# Mutating an antibody Fv against UPF0102 protein GX907_04390

The target, GX907_04390 from a Clostridiaceae bacterium (possibly one domain of it): MSDGELSKRELGRYIEDQAIEILNQRGYILIQRNWWLRSYGEIDIIMAKDQVVCFVEVRGRRMATCTDIYGGAAASLSAEKRRRLRNLATVWLRRNRPDATAELLAFAAEHDSSGRIVNWELIPIM

The starting Fv: VH: EVQLVQSGAEVKKPGASVKVSCKASGYAFHLLFSHWVRQAPGQGLEWMGRISTEDGETNYAQKFQGRVTMTRDTSISTAYMELSRLRSDDTAVYYCARFQLIYWGQGTLVTVSS VL: QSVLTQPPSVSEAPRQRVTISCSGSSSNIRWMTVHWYQQLPGKAPKLLIYYDNERAAGVSDRFSGSKSGTSASLAISGLQSEDEADYYCAAQLLNNNYWVFGGGTKLTVL

Modelled complex:
Amino acid sequence: MSDGELSKRELGRYIEDQAIEILNQRGYILIQRNWWLRSYGEIDIIMAKDQVVCFVEVRGRRMATCTDIYGGAAASLSAEKRRRLRNLATVWLRRNRPDATAELLAFAAEHDSSGRIVNWELIPIM
Amino acid sequence: EVQLVQSGAEVKKPGASVKVSCKASGYAFHLLFSHWVRQAPGQGLEWMGRISTEDGETNYAQKFQGRVTMTRDTSISTAYMELSRLRSDDTAVYYCARFQLIYWGQGTLVTVSS
Amino acid sequence: QSVLTQPPSVSEAPRQRVTISCSGSSSNIRWMTVHWYQQLPGKAPKLLIYYDNERAAGVSDRFSGSKSGTSASLAISGLQSEDEADYYCAAQLLNNNYWVFGGGTKLTVL
């Protein structure tokens, strides 16, 4: 463990924890995290707001130097990943809240070298 | 790494006010809510309220509405809780907490006695 | 308005396993995540488990958390005399984002 620097796993956890805190301030409440469907995939965080279940994929990218080029964290979701997330959300809803309205969201974050989020955007997943 | 350091113990008379500070260390200053929790001797934990360090918006537990004031000074990463019109049953350890109550300060004993 | 209910006390023999429950008011505990704190006599509360089942740094794997339907549970295996403490659950309320604590559970190791 380095002095004052986070491992990749620790950094990912820290970014996810910050995303939960930011969303909580916007009225989202954590239901579950790291829900895993064996042999298929995982949903990072599942939150609720105003009777809507929100399935959130957290994407983090370190702030580039002065040469930011092509996409940010938001540009990283492929059509295959989006379809997989919709399928995972459908399974979770059938098991837990079959009558609920749902949204799929990407939390796109840029962070500094210490892992602090400096910019973020919440993006619907189509 | 988040560290929360609170001001020292206080002794107050009934009717006075107390103001407790909670300084967050370094690069953790961007945490959005600072919470306050108290514990009277031999009693359980009791959430008092929170303040958004971002915009200063506060939410207080009903029990403390009208007696508690929470403020912050973002320039020194410090949150404050002031409790007025103290009475003997306000004797307690007062804690600040952040990050959805994951990180806690060391506690500040406030003793109210005549 | 007992939002989070804990038994006032539990006891169990050394090296055995104990569970401490935290029950929500009728319909909503499955929608809330729960933290668990240990408070040793004369000490500040110490986070053990956050978000139902995440063990805090430095916490022994003898401690685990789970949630099922209408309640959350803290399990402590291999009980030791050092585990004698008060244990609190906490959760954020769904409708107003306020935090509440359970009343606490005193664990005695006989």

H: and L: mark the binder's heavy and light chains, and unprefixed residues are the target's. Numbering is sequential along each chain. The site spans a helical stretch from R13 to R26, the neighboring strand from I29 to R33, and residues around N96 and R116. Initially the heavy chain lies along the helix, while the light chain reaches across to the strand. Every structure and outcome here is predicted by computer, and none is measured.

1. Is there a binding penalty from E to D at position H:54? Yes, a penalty is predicted. In CDR-H2, H:E54 only grazes Q25, and with the shorter aspartate the complex has no reliable pose. So faint a contact does not explain the loss. Glutamate stays.

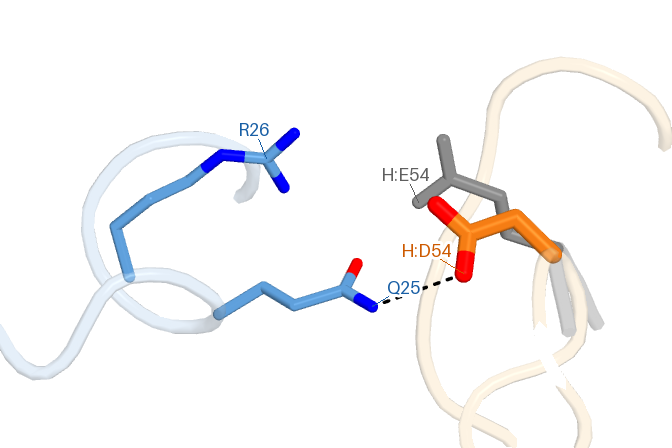
E to D at H:54 near Q25 and R26, with the old side chain gray, the new one orange and target residues blue. Only one of the repeated predictions is pictured each time, with dashes for its possible hydrogen bonds; the discussion ignores those that don't recur across predictions.

2. Should I prioritize a candidate with E to D at position L:54 and N to Q at L:97? Yes, predicted binding rises sharply. In CDR-L2, aspartate keeps the salt bridge to R13 and also pairs with R33. In CDR-L3, asparagine merely brushes N24 and I29, whereas the longer glutamine hydrogen-bonds to the N24 backbone and rests against I29. Either mutation could contribute, and both enter the running best.

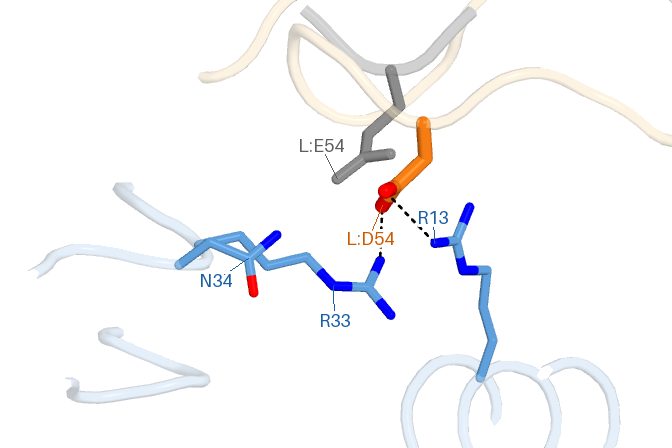
E to D at L:54, with R13, R33 and N34.

3. Is L to M at position L:93, together with L to F at L:94, a gain, a loss or neutral? A large predicted loss. Position L:93 skims I29 either way. L:L94 sits against I29 and A48, but phenylalanine retains only A48, and CDR-H1 loses contacts with E21, I22 and R116. The rigid ring may fit poorly beside I29, though its effect is not isolated. Both leucines stay.

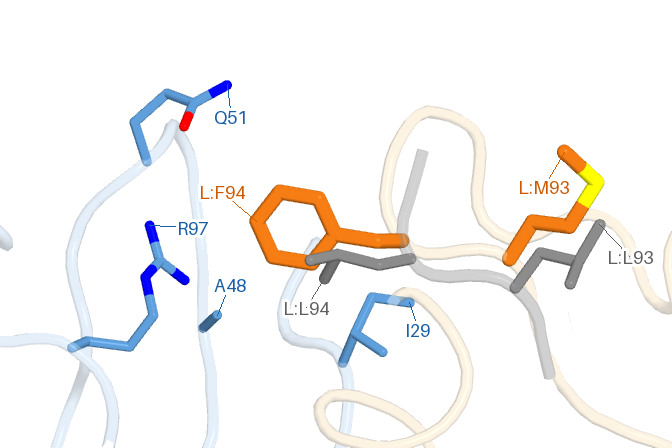
L to F at L:94 and L to M at L:93, with I29, A48, Q51 and R97.

4. Does Y to R at position L:51 gain or lose affinity? It loses a great deal of predicted affinity. Arginine keeps tyrosine's contacts with I20, L30 and R33 and adds a salt bridge to D17. Other contacts form too, but hydrogen bonds to E21 and N24 vanish. A ring probably suits this partly hydrophobic patch better than a positive charge beside R33, so tyrosine stays.

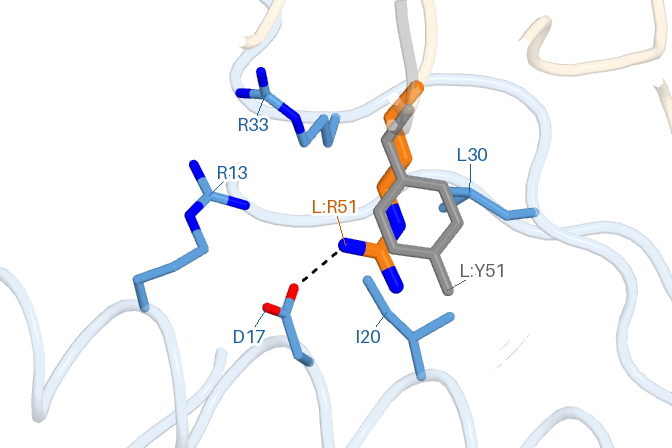
Y to R at L:51, with R13, D17, I20, L30 and R33.

5. True or false: a candidate with H to T at position H:30 and W to Y at L:31 binds about as well as the running best? False, it is predicted to bind worse. Threonine gives up histidine's contact with R116. In CDR-L1, tryptophan covers I31, N96 and R97, while tyrosine keeps R97 and bonds to the N96 backbone but leaves I31. Hydrogen bonds to E21 and N24 also disappear. Both smaller side chains may cover too little surface, and neither is kept.

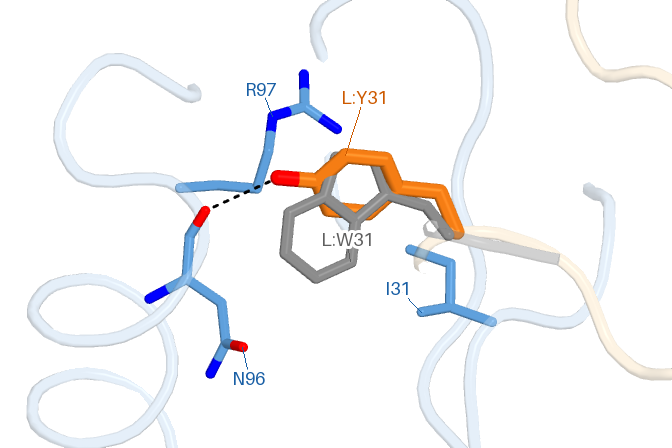
W to Y at L:31, with I31, N96 and R97.

6. Do H to Y at position H:30 and D to E at L:54 impair binding? Yes, modelled binding is impaired, and the pair is dropped. Tyrosine meets R116 as histidine does, but glutamate pairs only with R13, losing R33. Elsewhere H:Q100 gains a bond to E21 and H:F99 leaves Y14. As in candidate 2, aspartate seems better placed between the arginines, although neither comparison isolates it.

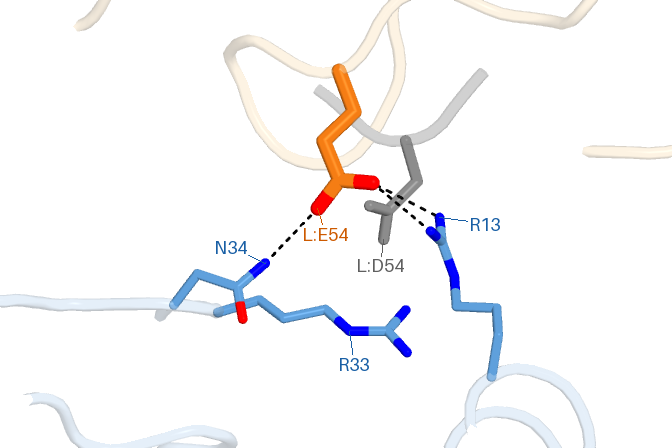
D to E at L:54, with R13, R33 and N34.

7. Is there any penalty from L to Y at position H:32 with Q to I at L:97? Yes, a heavy predicted penalty, with no dependable pose. In the running best, H:L32 lies against E21, I22 and Q25, and L:Q97 bonds to the N24 backbone. Isoleucine's side chain cannot make that bond, and tyrosine adds bulk and a hydroxyl against the helix. Either could be responsible, and both are discarded.

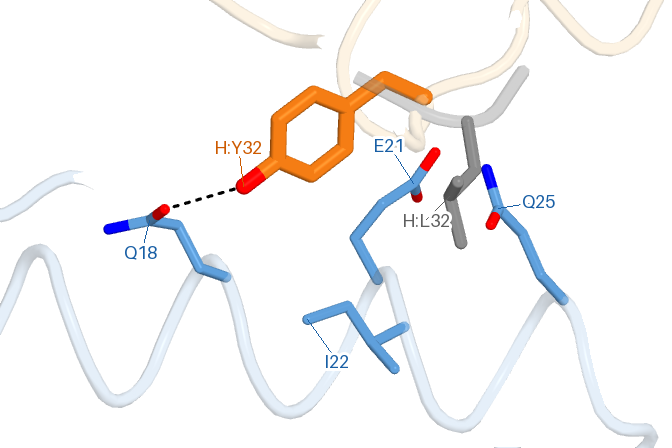
L to Y at H:32, with Q18, E21, I22 and Q25.

8. Should I prioritize F to A at position H:29 with L to V at L:93? No, expected binding falls steeply. Alanine loses a marginal contact with R116, and valine skims I29 as leucine does. Elsewhere L:Y50 loses its hydrogen bond to D17, and L:R30 approaches the like-charged R97. The mutated residues' own contacts explain little; perhaps H:F29 supports the shape of CDR-H1. The running best stands.

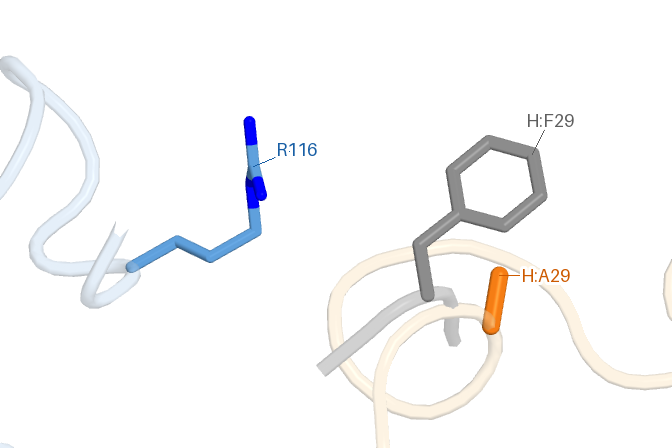
F to A at H:29, with R116.

9. How would you label Y to T at position H:27 with L to F at L:93: gain, loss or neutral? Neutral, by prediction. Threonine loses tyrosine's glancing contacts with M1 and Y14, and phenylalanine still only brushes I29. Nearby, L:Q97 trades its bond to the N24 backbone for one to G27. Both mutated positions seem peripheral, and neither mutation is adopted.

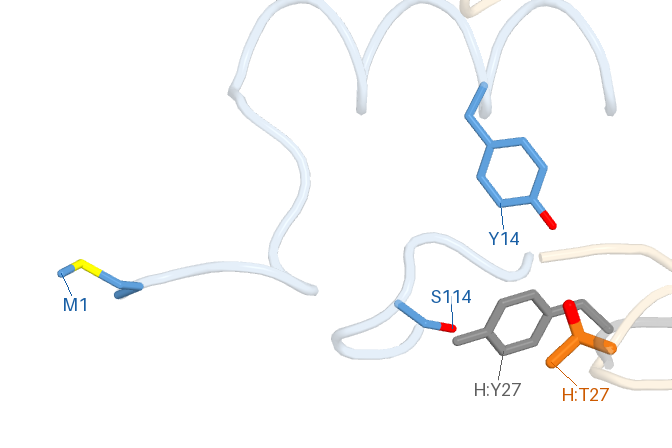
Y to T at H:27, with M1, Y14 and S114.

10. Does W to Y at position L:31 with N to S at L:96 gain or lose affinity? It loses predicted affinity. This time tyrosine retains I31, N96 and R97 and bonds to the N96 backbone, but L:Q97 loses its bond to N24. Position L:96 has no stable contact either way. Both candidates carrying L:Y31 fare worse, which hints that tryptophan is preferred, though lost I31 contact cannot explain both. Neither mutation is retained.

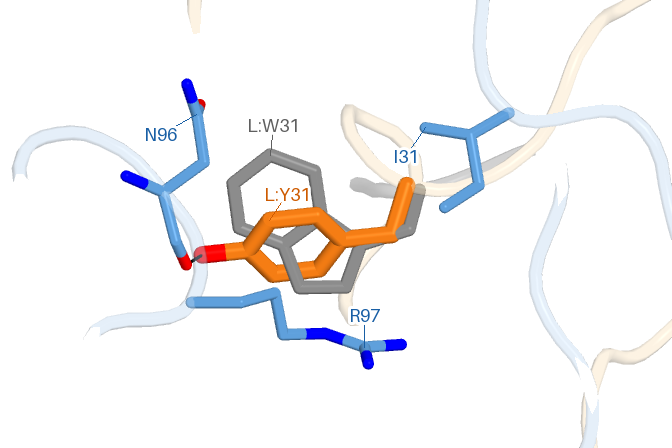
W to Y at L:31, with I31, N96 and R97.

11. Is it true that H to T at position H:30 with Q to N at H:100 leaves binding about equal? No, computed binding is weaker. Threonine again loses R116. In CDR-H3, the shorter asparagine leaves N24 and makes a backbone hydrogen bond to E21, while H:L32 loses its own bond there. Glutamine's reach may matter, but so may histidine's ring, and both stay.

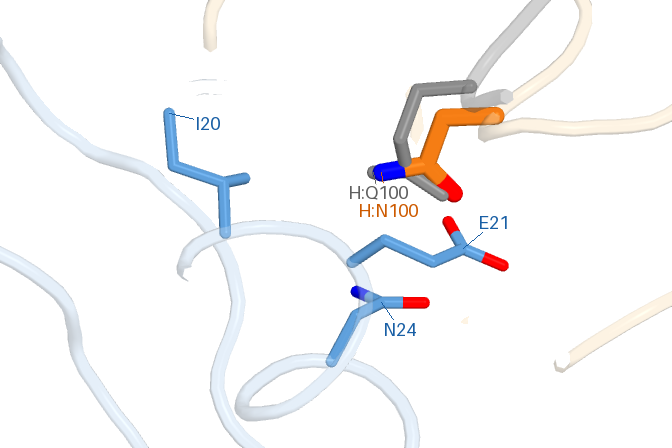
Q to N at H:100, with I20, E21 and N24.

12. Do Y to I at position L:51 and Q to M at L:92 impair binding? Yes, severely in the prediction, which finds no convincing pose. Isoleucine lacks the flat ring that lies against I20, L30 and R33, and methionine cannot reproduce glutamine's hydrogen bond to N24. Either loss could matter, and the pair is set aside.

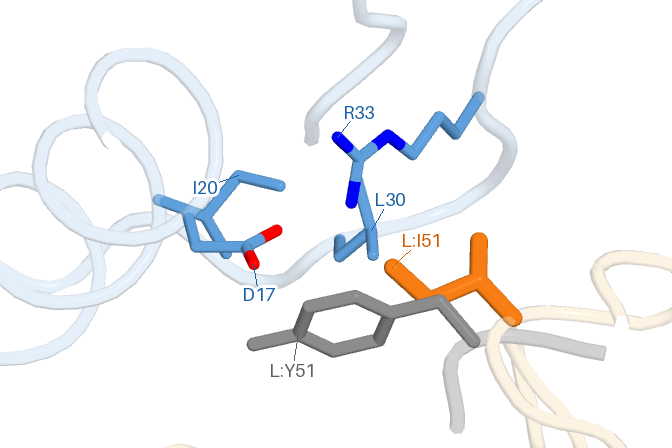
Y to I at L:51, with D17, I20, L30 and R33.

13. Any penalty from L to F at position H:31 with F to G at H:99? None; the prediction shows a bonus. Leucine hardly reaches E21, whereas H:F31 settles against I22 and bonds through its backbone to Q25. Glycine surrenders H:F99's packing against Y14, D17, Q18 and E21, yet H:Q100 now contacts E21 and hydrogen-bonds to N24. H:L32 and H:F33 lose their backbone bonds to E21. Moving the ring may let the heavy chain reseat on the helix. Credit cannot be divided, and both mutations join the running best.

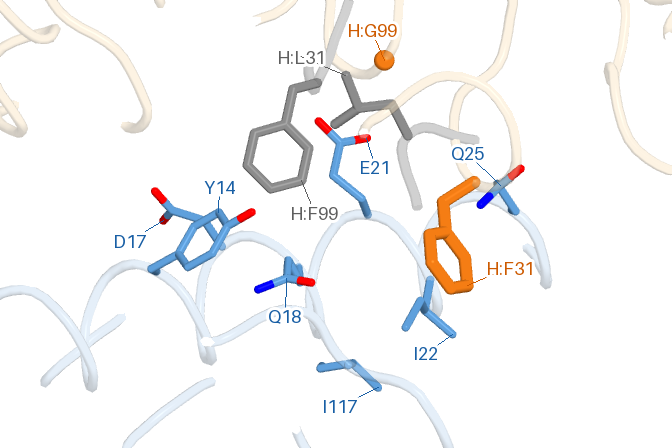
F to G at H:99 and L to F at H:31, with Y14, D17, Q18, E21, I22, Q25 and I117.

14. Should I prioritize L to F at position H:32? Yes, predicted binding rises. Leucine now rests only on E21, while phenylalanine spans Q18, E21 and I22. H:F31 also reaches I117 and V118, and the H:30 backbone bonds to Q25. The ring probably fills the helix surface better. Candidate 7's tyrosine differs in its hydroxyl, its partner mutation and its background, which includes H:F99. Phenylalanine is carried forward.

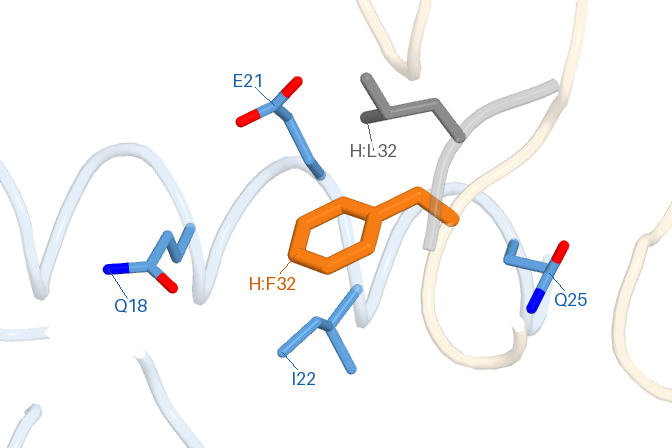
L to F at H:32, with Q18, E21, I22 and Q25.

15. Gain, loss or neutral: F to W at position H:32 with T to E at L:33? A large predicted loss, without a trustworthy pose. Tryptophan may be too big for the space by Q18, E21 and I22, and glutamate puts a charge where threonine touches hydrophobic L30. Their effects cannot be separated, and neither is kept.

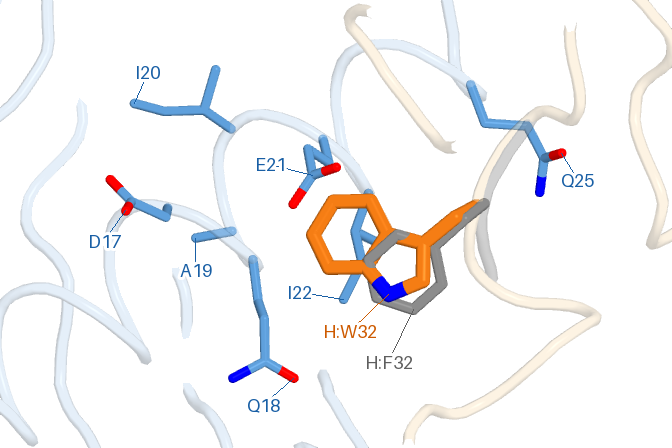
F to W at H:32, laid onto the earlier design's pose, with Q18, E21, I22 and neighboring residues.

The best design overall is candidate 14: VH: EVQLVQSGAEVKKPGASVKVSCKASGYAFHFFFSHWVRQAPGQGLEWMGRISTEDGETNYAQKFQGRVTMTRDTSISTAYMELSRLRSDDTAVYYCARGQLIYWGQGTLVTVSS VL: QSVLTQPPSVSEAPRQRVTISCSGSSSNIRWMTVHWYQQLPGKAPKLLIYYDNDRAAGVSDRFSGSKSGTSASLAISGLQSEDEADYYCAAQLLNNQYWVFGGGTKLTVL

It carries H:F31, H:F32, H:G99, L:D54 and L:Q97. Its interface is modelled with confidence, and it is predicted to bind far better than the starting Fv.

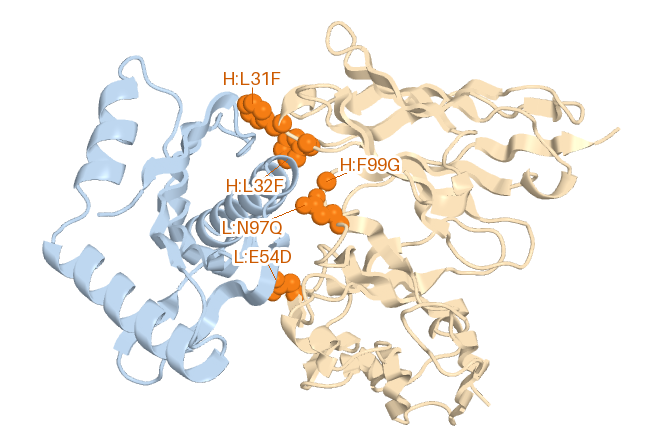
The final complex, with the target pale blue, the binder pale orange and side chains that differ from the start as orange spheres.

On the helix, the predictions favor phenylalanines at H:31 and H:32 around I22, paired with glycine at H:99. They favor acidic partners for the target's arginines: aspartate at L:54 for R13 and R33, and glutamate at H:54 for R26. Glutamines at H:100 and L:92 supply hydrogen bonds to N24, while CDR-H1 backbone groups and H:T53 engage Q25. Along the strand, the favored design has tyrosine at L:51 and threonine at L:33 against L30, leucine at L:94 and glutamine at L:97 against I29, and tryptophan at L:31 over I31 and R97.

The clearest things to avoid are arginine at L:51 and aspartate at H:54, each unfavorable alone. Paired mutations also caution against tyrosine or tryptophan at H:32, a charge at L:33, smaller residues at H:29 and H:30, and hydrophobic replacements for the glutamines near N24.